The binder, an antibody Fv, covers a surface of a bacterial transposase made up of strands, a short helix and neighboring loops, where acidic side chains lie among aromatic and aliphatic ones. The target sequence may represent a single domain of the protein.

Target: MPLSFDNLRKGKKYSMRNYDEVFDFQVMEIPEEGVFKVKDLNTLEVYLLNDLLQYGKGKDFDLNEL

Starting design: VH: EVQLVESGGGLVQPGGSLRLSCAASGFTSNKYYIHWVRQAPGKGLEWVASIVWWVGVAYYADSVKGRFTISADTSKNTAYLQMNSLRAEDTAVYYCARQPYYSGYSPGAAMDYWGQGTLVTVSS VL: DIQMTQSPSSLSASVGDRVTITCRASQSGGIYVAWYQQKPGKAPKLLIYSNDKLESGVPSRFSGSRSGTDFTLTISSLQPEDFATYYCQQKHFPSITFGQGTKVEIK

In silico complex, binder last:
């Protein structure tokens, strides 16, 4: 069962799968409810988690704490 | 009433630096992206960089990554593009453009307001 | 990256003609396309967003559609002010990509 985005916490690490892509990230900031600034654990790039959902959640969507 | 005004363009030698500004006014929400999009003379549009305005997260085209830095000063309603290690192929008109942010997910990157552009010429 | 191949690169048309411009994405699924008009010396202007939604203030003769990986801008009856260059645009995180452009000229 995937976590809800409401369960994400600053400093914690997560893995997200969507549309055959996997993103492992650490939550760096939560500037406001539902908006997450994250650092990718593989590329070390910082991005807005919300930008990975530009087309919504696919059938393979999954979100787990690491 | 919504305006974006670019400034800071000019002539610069290869290897030089230049800082562009994009002054915003008339916006009713702080939840948007600012994009820099450039157009070489006689050529098409090329995305350069984006910033998530109120968060400060930035994205870059591969062609400029490591050389250009986009930033925002929310107190001055101004976005900046710091361009270092400039090359002849960076010669272009540089536009700033807005994309609104909608909570949930964002279907695409439609840029609804554009400035009039500022010319950067990189030449010996 | 998803590449956008825009066709034709140019076309000649008369006032009143129906004009069709196509962008083809190199990958299927999860793509939303915007269309822009640009006149010489001017900034681009948004016409269509989310494949088929008309931007406020844009005449209804402009429409957009999608069929698979093909995205189409149609001008149902070309007007004198429509002679311009048109660009498609999409986003595949983190990149934004424009088509090469289509110049619509007076026949």
């Amino acid at each position: 069962m995937p976590l809800s985005f409401d369960n994400l916490r600053k400093g914690k690490k997560y893995s997200m799968r969507n549309y055959d892509e996997v993103f492992d990230f650490q939550v760096m900031e939560i500037p406001e409810e539902g908006v997450f600034k994250v650092k990718d654990l593989n590329t070390l790039e910082v991005y807005l988690l919300n930008d990975l959902l530009q087309y919504g959640k696919g059938k393979d969507f999954d979100l787990n704490e690491l | 009433e919504v305006q974006l005004v670019e400034s800071g363009g000019g002539l610069v030698q290869p290897g030089g630096s230049l800082r562009l500004s994009c002054a915003a006014s008339g916006f009713t929400s702080n939840k948007y992206y600012i994009h820099w999009v450039r157009q070489a003379p006689g050529k098409g549009l090329e995305w350069v960089a984006s910033i998530v305005w109120w968060v400060g997260v930035a994205y870059y085209a591969d062609s400029v990554k490591g050389r250009f830095t986009i930033s925002a000063d929310t107190s001055k309603n101004t976005a900046y593009l710091q361009m270092n290690s400039l090359r002849a192929e960076d010669t272009a008109v540089y536009y700033c453009a807005r994309q609104p942010y909608y909570s949930g997910y964002s279907p695409g990157a439609a840029m609804d307001y554009w400035g009039q552009g500022t010319l950067v010429t990189v030449s010996s | 990256d998803i590449q956008m191949t825009q066709s034709p690169s140019s076309l000649s048309a008369s006032v009143g003609d129906r004009v069709t411009i196509t962008c083809r994405a190199s990958q299927s699924g999860g793509i939303y396309v915007a269309w822009y008009q640009q006149k010489p010396g001017k900034a681009p202007k948004l016409l269509i967003y989310s494949n088929d939604k008309l931007e406020s203030g844009v005449p209804s003769r402009f429409s957009g559609s999608r069929s698979g990986t093909d995205f189409t801008l149609t001008i149902s009856s070309l007007q004198p002010e429509d002679f311009a260059t048109y660009y498609c645009q999409q986003k595949h995180f983190p990149s934004i990509t424009f088509g090469q452009g289509t110049k619509v000229e007076i026949k």

Residues are numbered sequentially along each chain. Binder positions carry HC (heavy chain) or LC (light chain), and unprefixed residues belong to the target. All structures and binding outcomes are computed, and none has been tested by experiment.

In the starting model, HC Y33, HC Y59 and LC K91 converge on D51 in the helix, CDR-H2 valines cover the strands around L48, and CDR-L1 meets Y55. Each variant is built on and compared with the incumbent, the best design up to that point.

The first variant combines Y to F at HC position 101, G to R at HC position 108 and F to Y at LC position 93. It outperforms the starting design in silico and becomes the incumbent. In CDR-H3, HC F101 rests against V35 and N50, which the tyrosine only grazed, so removing the hydroxyl may let the ring settle closer. In CDR-L3, LC Y93 keeps Y47 and L52 and exchanges D51 for F23. HC R108 has no stable partner, and the individual contributions are unresolved.

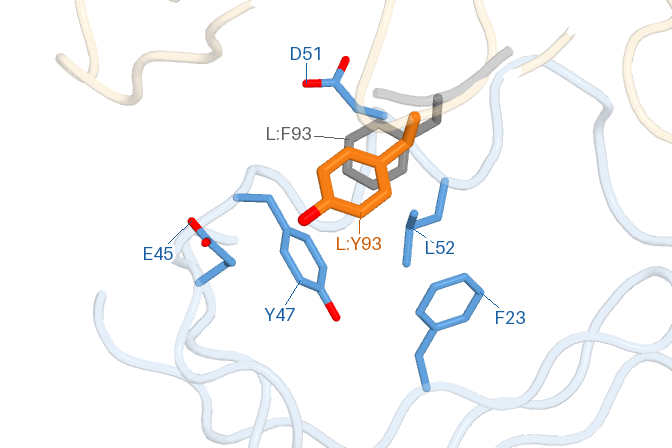
F to Y at LC position 93, with the old side chain in gray, the new one in orange and target residues, including F23, Y47 and L52, in blue. Here and below, any dashes link polar atoms that lie close in one sampled model; some don't hold up in repeat predictions, and the text doesn't count them.

With W to M at HC position 54 and Y to N at HC position 105, predicted binding is reduced. Methionine in CDR-H2 still touches E32 but lacks the indole NH that can hydrogen-bond to it, and the V35 contact disappears. The short asparagine in CDR-H3 gives up the tyrosine's packing on L53 and G56. Either loss could explain the decline.

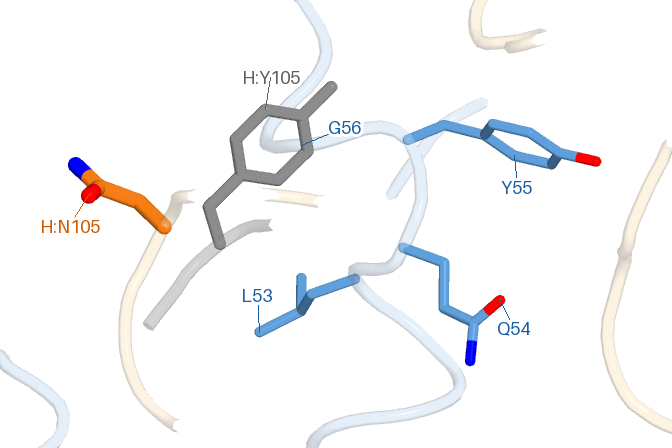
Y to N at HC position 105, beside L53, Q54, Y55 and G56.

Pairing Y to L at HC position 59 with K to R at LC position 91 is predicted to impair binding. HC Y59 in CDR-H2 lies against Y47 and D51 and hydrogen-bonds to both D51 and the L48 backbone, whereas leucine does none of this. LC R91 in CDR-L3 preserves the D51 salt bridge and the backbone hydrogen bond to Y55, though not the one to Q54. The missing tyrosine seems the likelier cause.

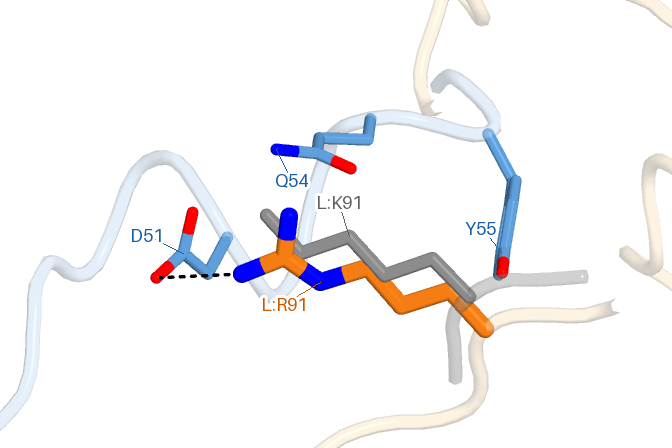
K to R at LC position 91, with D51, Q54 and Y55.

When Y to L at HC position 59 is instead joined by G to Y at LC position 30, predicted affinity decreases sharply. The leucine merely brushes the strand from E45 to Y47. LC Y30 in CDR-L1 adds packing on Y19 and Y55, but this apparently cannot replace the interactions of HC Y59, and the bulky ring may carry a cost of its own.

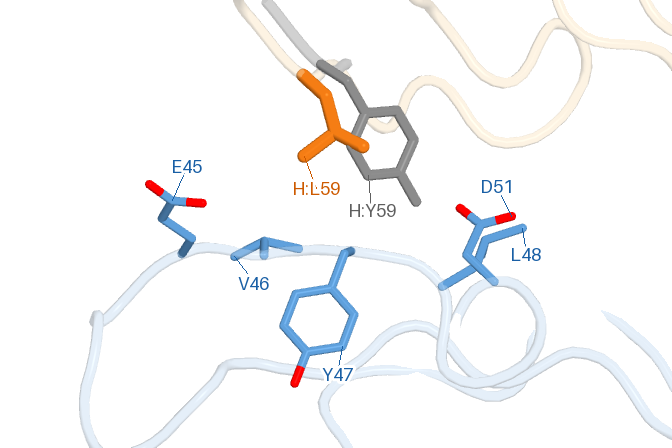
Y to L at HC position 59, near Y47, L48 and D51.

Substituting G to D at LC position 30 and I to L at LC position 31 leaves predicted binding essentially unchanged, and the incumbent stays. The aspartate contacts Y19 and forms a hydrogen bond with it, while the leucine loses the isoleucine's contact with Y55. Gain and loss within CDR-L1 may cancel.

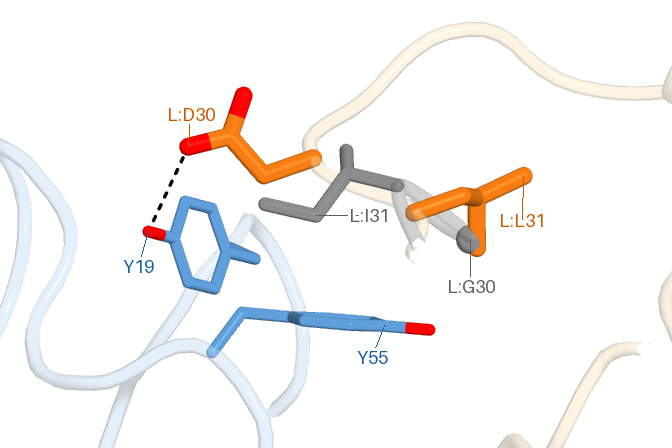
G to D at LC position 30 and I to L at LC position 31, near Y19 and Y55, with the old binder superimposed on the new pose.

A variant carrying Y to R at HC position 33, Y to W at HC position 59 and Y to M at LC position 93 is far inferior by the score. The model cannot place it reliably on the target, so its new contacts are unknown. The substitutions replace both tyrosines that hydrogen-bond to D51, along with the ring facing F23, Y47 and L52, which plausibly disrupts the center of the interface.

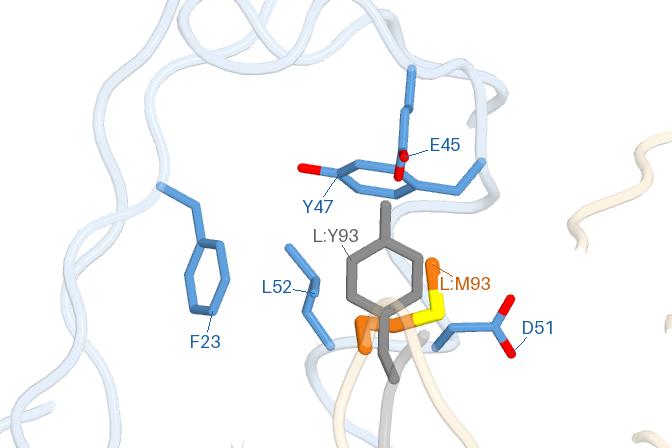
Y to M at LC position 93, with F23, Y47, D51 and L52.

With G to P at LC position 30 and Y to I at LC position 32, predicted affinity increases, and both substitutions are carried forward. Glycine had only a marginal contact with Y55, whereas proline sits against both Y19 and Y55. LC I32 maintains the Y55 contact and also reaches Q54 in this model. Proline offers a compact nonpolar surface to aromatic rings and may stiffen CDR-L1, although its effect cannot be separated from that of the isoleucine.

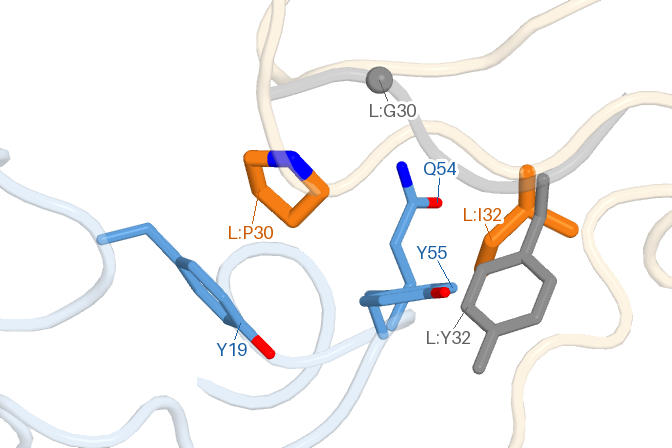
G to P at LC position 30 and Y to I at LC position 32, beside Y19, Q54 and Y55.

The combination of S to G at HC position 106, K to R at LC position 91 and P to R at LC position 94 roughly ties the incumbent in silico and is not retained. LC R94 gains a salt bridge to E45 and contact with Y47. However, LC Y93 shifts from Y47 to E21, and LC H92 loses its hydrogen bond to E21, so CDR-L3 appears to trade one set of interactions for another. LC R91 keeps the D51 salt bridge, and HC position 106 stays peripheral.

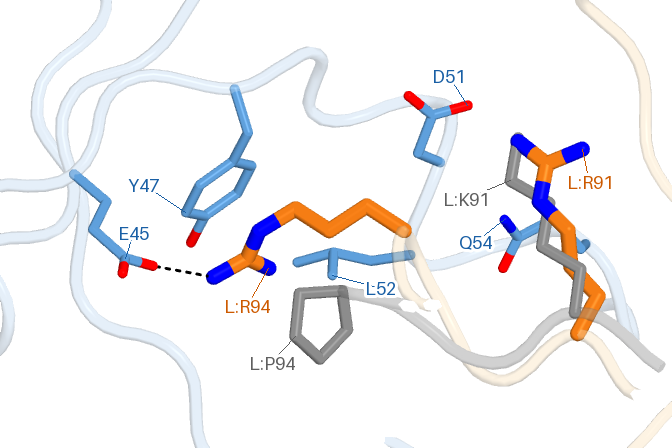
K to R at LC position 91 and P to R at LC position 94, with E45, Y47 and D51.

Introducing A to T at HC position 58 and P to G at HC position 107 is predicted to improve binding, and this variant becomes the incumbent. HC G107 forms a main-chain hydrogen bond with the backbone of Q54, which proline only skirted. Glycine has an amide NH and conformational freedom that proline lacks, and either could allow the bond. HC T58 makes light contact with V46, and HC V55 gains packing on K37, so CDR-H2 may also contribute.

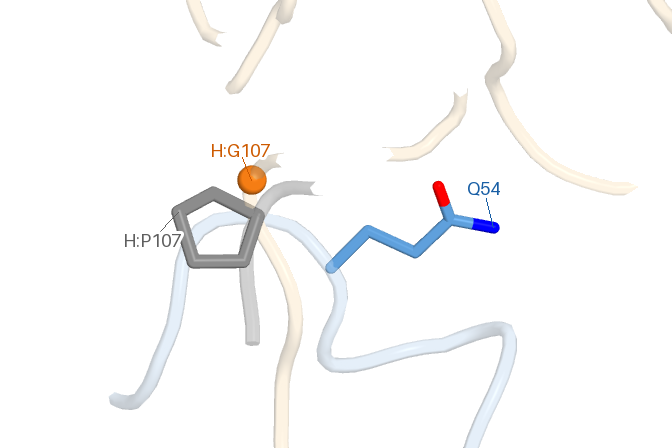
P to G at HC position 107, next to Q54.

The variant with K to N at HC position 31, N to F at LC position 51 and Y to I at LC position 93 underperforms by a wide margin in silico. Neutral HC N31 in CDR-H1 forfeits the salt bridge to E32, and HC W54 also loses its hold on E32 and V35. LC I93 contacts Y47, D51 and L52 but misses F23, while LC F51 in CDR-L2 finds no lasting partner. Weakening two separate patches may account for the size of the drop.

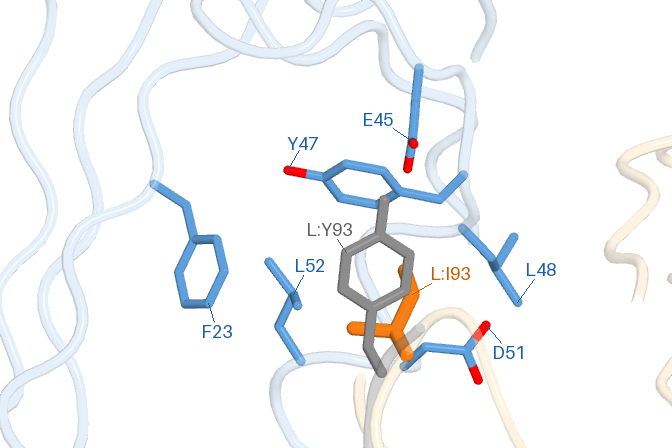
Y to I at LC position 93, among F23, Y47, D51 and L52.

After G to K at HC position 104 and N to I at LC position 51, predicted binding is about the same, and neither substitution is kept. Old and new residues alike make only glancing contact, with N50 from the HC and with Y55 from the LC. Both positions seem to lie at the rim, where these side chains have little to engage.

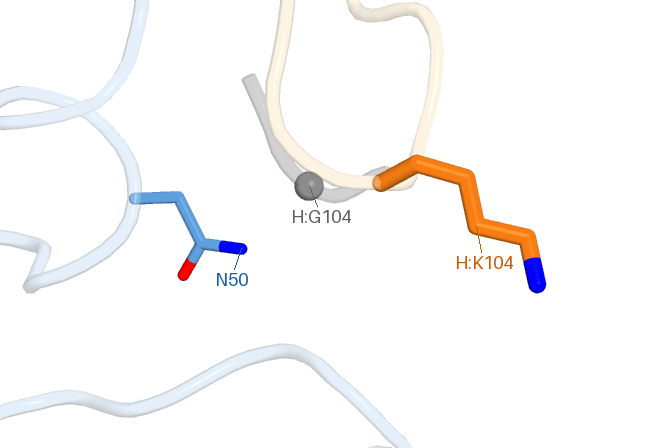
G to K at HC position 104, near N50.

Changing Y to N at HC position 59 and G to Q at HC position 107 yields a variant that is inferior by the score. Asparagine is polar but appears too short to reproduce the tyrosine's hydrogen bonds to L48 and D51. Glutamine loses the backbone pairing with Q54 and makes only loose contacts around the helix. A hydrogen bond gained between the LC K91 backbone and Q54 evidently does not compensate.

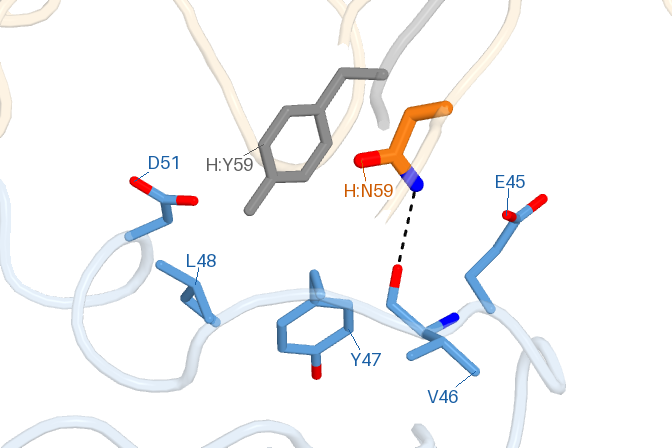
Y to N at HC position 59, with E45 through L48 and D51.

With W to F at HC position 54, V to M at HC position 57 and G to Y at HC position 104, predicted binding is greatly reduced. Phenylalanine lies against E32 and V35 but cannot donate a hydrogen bond. HC M57 extends its contacts to V46 and L48, yet HC V55 loses P31 and K37, and HC K31 no longer packs against E32. HC Y104 only grazes D6. The longer methionine may displace its neighbors, compounding the loss of the indole.

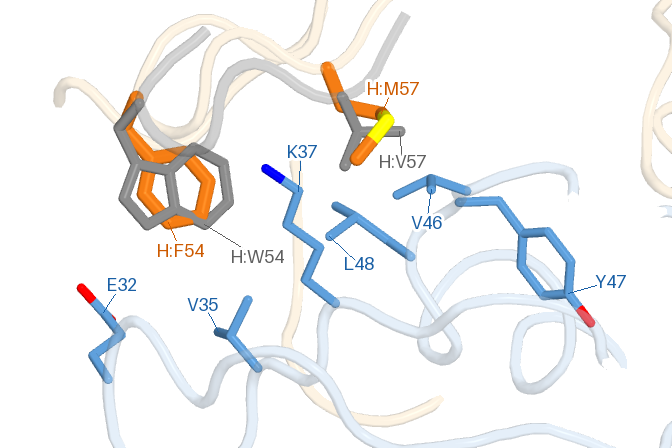
V to M at HC position 57 and W to F at HC position 54, with E32, V35, K37 and V46 through L48.

The substitutions V to I at HC position 55 and I to L at LC position 31 have no clear effect on predicted affinity, so the incumbent stands. HC I55 holds P31 and L48 but not K37, and LC position 31 remains at the fringe of Y55. Packing of HC K31 on E32 and of HC W54 on V35 also lapses, suggesting that these contacts matter less than the polar bonds the same residues make.

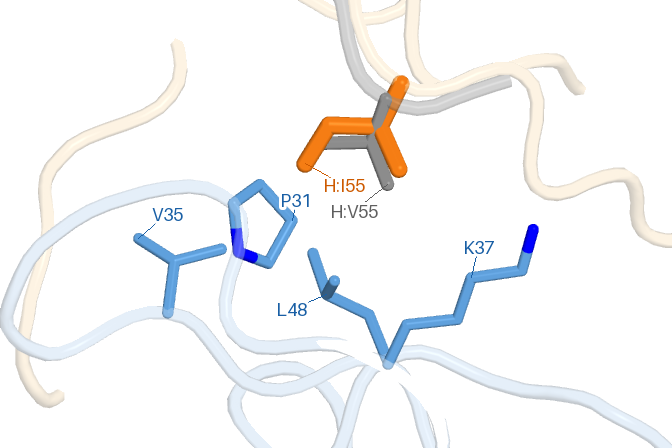
V to I at HC position 55, beside P31, V35, K37 and L48.

Together, K to S at HC position 31, G to Y at HC position 104 and Y to T at LC position 93 are predicted to impair binding severely. Serine cannot form the E32 salt bridge, and threonine contacts D51 and L52 while losing F23 and Y47. HC Y104 scarcely reaches G34. A large decline again accompanies the joint replacement of HC K31 and LC Y93, although their separate shares are unknown.

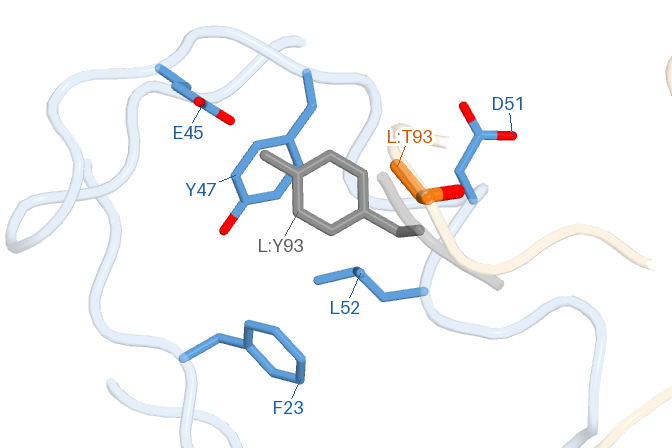
Y to T at LC position 93, with F23, Y47, D51 and L52.

For F to T at HC position 101 combined with P to S at LC position 30, predicted affinity decreases. Threonine loses the phenylalanine's contacts with V35, L48 and N50, and serine retains Y19 but not Y55. The backbone bond between HC G107 and Q54 also disappears. Small polar side chains probably cover these largely nonpolar patches less well than the rings they replace.

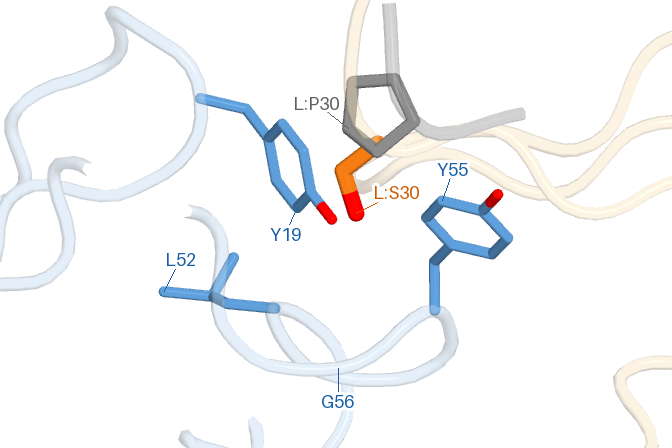
P to S at LC position 30, near Y19 and Y55.

A variant with W to Y at HC position 54 and K to R at LC position 91 underperforms the incumbent in silico. The hydrogen bond to E32 and the salt bridge to D51 both survive, but the new residues lose packing on V35 and Q54, respectively, as does HC K31 on E32. Because similar packing losses were tolerated earlier, the contacts explain this result only in part.

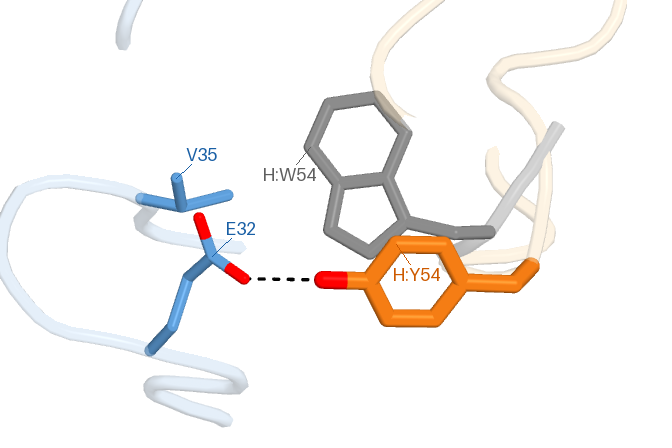
W to Y at HC position 54, with E32 and V35.

The best design overall is the incumbent established by A to T at HC position 58 and P to G at HC position 107. It also carries HC F101, HC R108, LC P30, LC I32 and LC Y93 from earlier variants. It far outperforms the starting design in silico, and its interface is modeled with confidence.

Final design: VH: EVQLVESGGGLVQPGGSLRLSCAASGFTSNKYYIHWVRQAPGKGLEWVASIVWWVGVTYYADSVKGRFTISADTSKNTAYLQMNSLRAEDTAVYYCARQPFYSGYSGRAAMDYWGQGTLVTVSS VL: DIQMTQSPSSLSASVGDRVTITCRASQSGPIIVAWYQQKPGKAPKLLIYSNDKLESGVPSRFSGSRSGTDFTLTISSLQPEDFATYYCQQKHYPSITFGQGTKVEIK

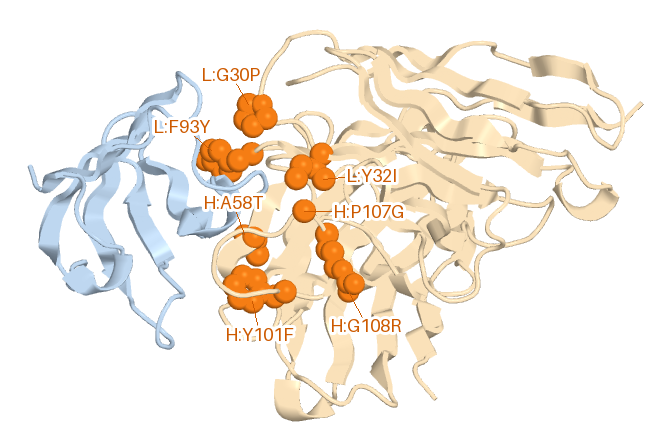
The final complex, with the target in pale blue, the binder in pale orange and side chains that differ from the start as orange spheres.

The predictions favor a binder that surrounds D51 with hydrogen bonds from HC Y33 and HC Y59 and a positive charge at LC position 91, where arginine shows no advantage over lysine. At E32, they favor the salt bridge of HC K31 and the indole of HC W54. Rings suit the nearby nonpolar patches: HC F101 at V35 and L48, HC Y105 at L53 and G56, and LC Y93 at F23, Y47 and L52. Compact nonpolar residues fit elsewhere, with valines at HC positions 52, 55 and 57 around L48 and K37, and LC P30 and LC I32 against Y55. Glycine at HC position 107 permits backbone pairing with Q54.

Because every variant changes several residues, these preferences remain inferences. The predictions most consistently disfavor variants that replace HC Y59 or HC W54, remove the charge of HC K31 or put a nonaromatic residue at LC position 93. Added contacts, even a salt bridge to E45, bring no predicted benefit in the variants where they come at the expense of neighboring hydrogen bonds.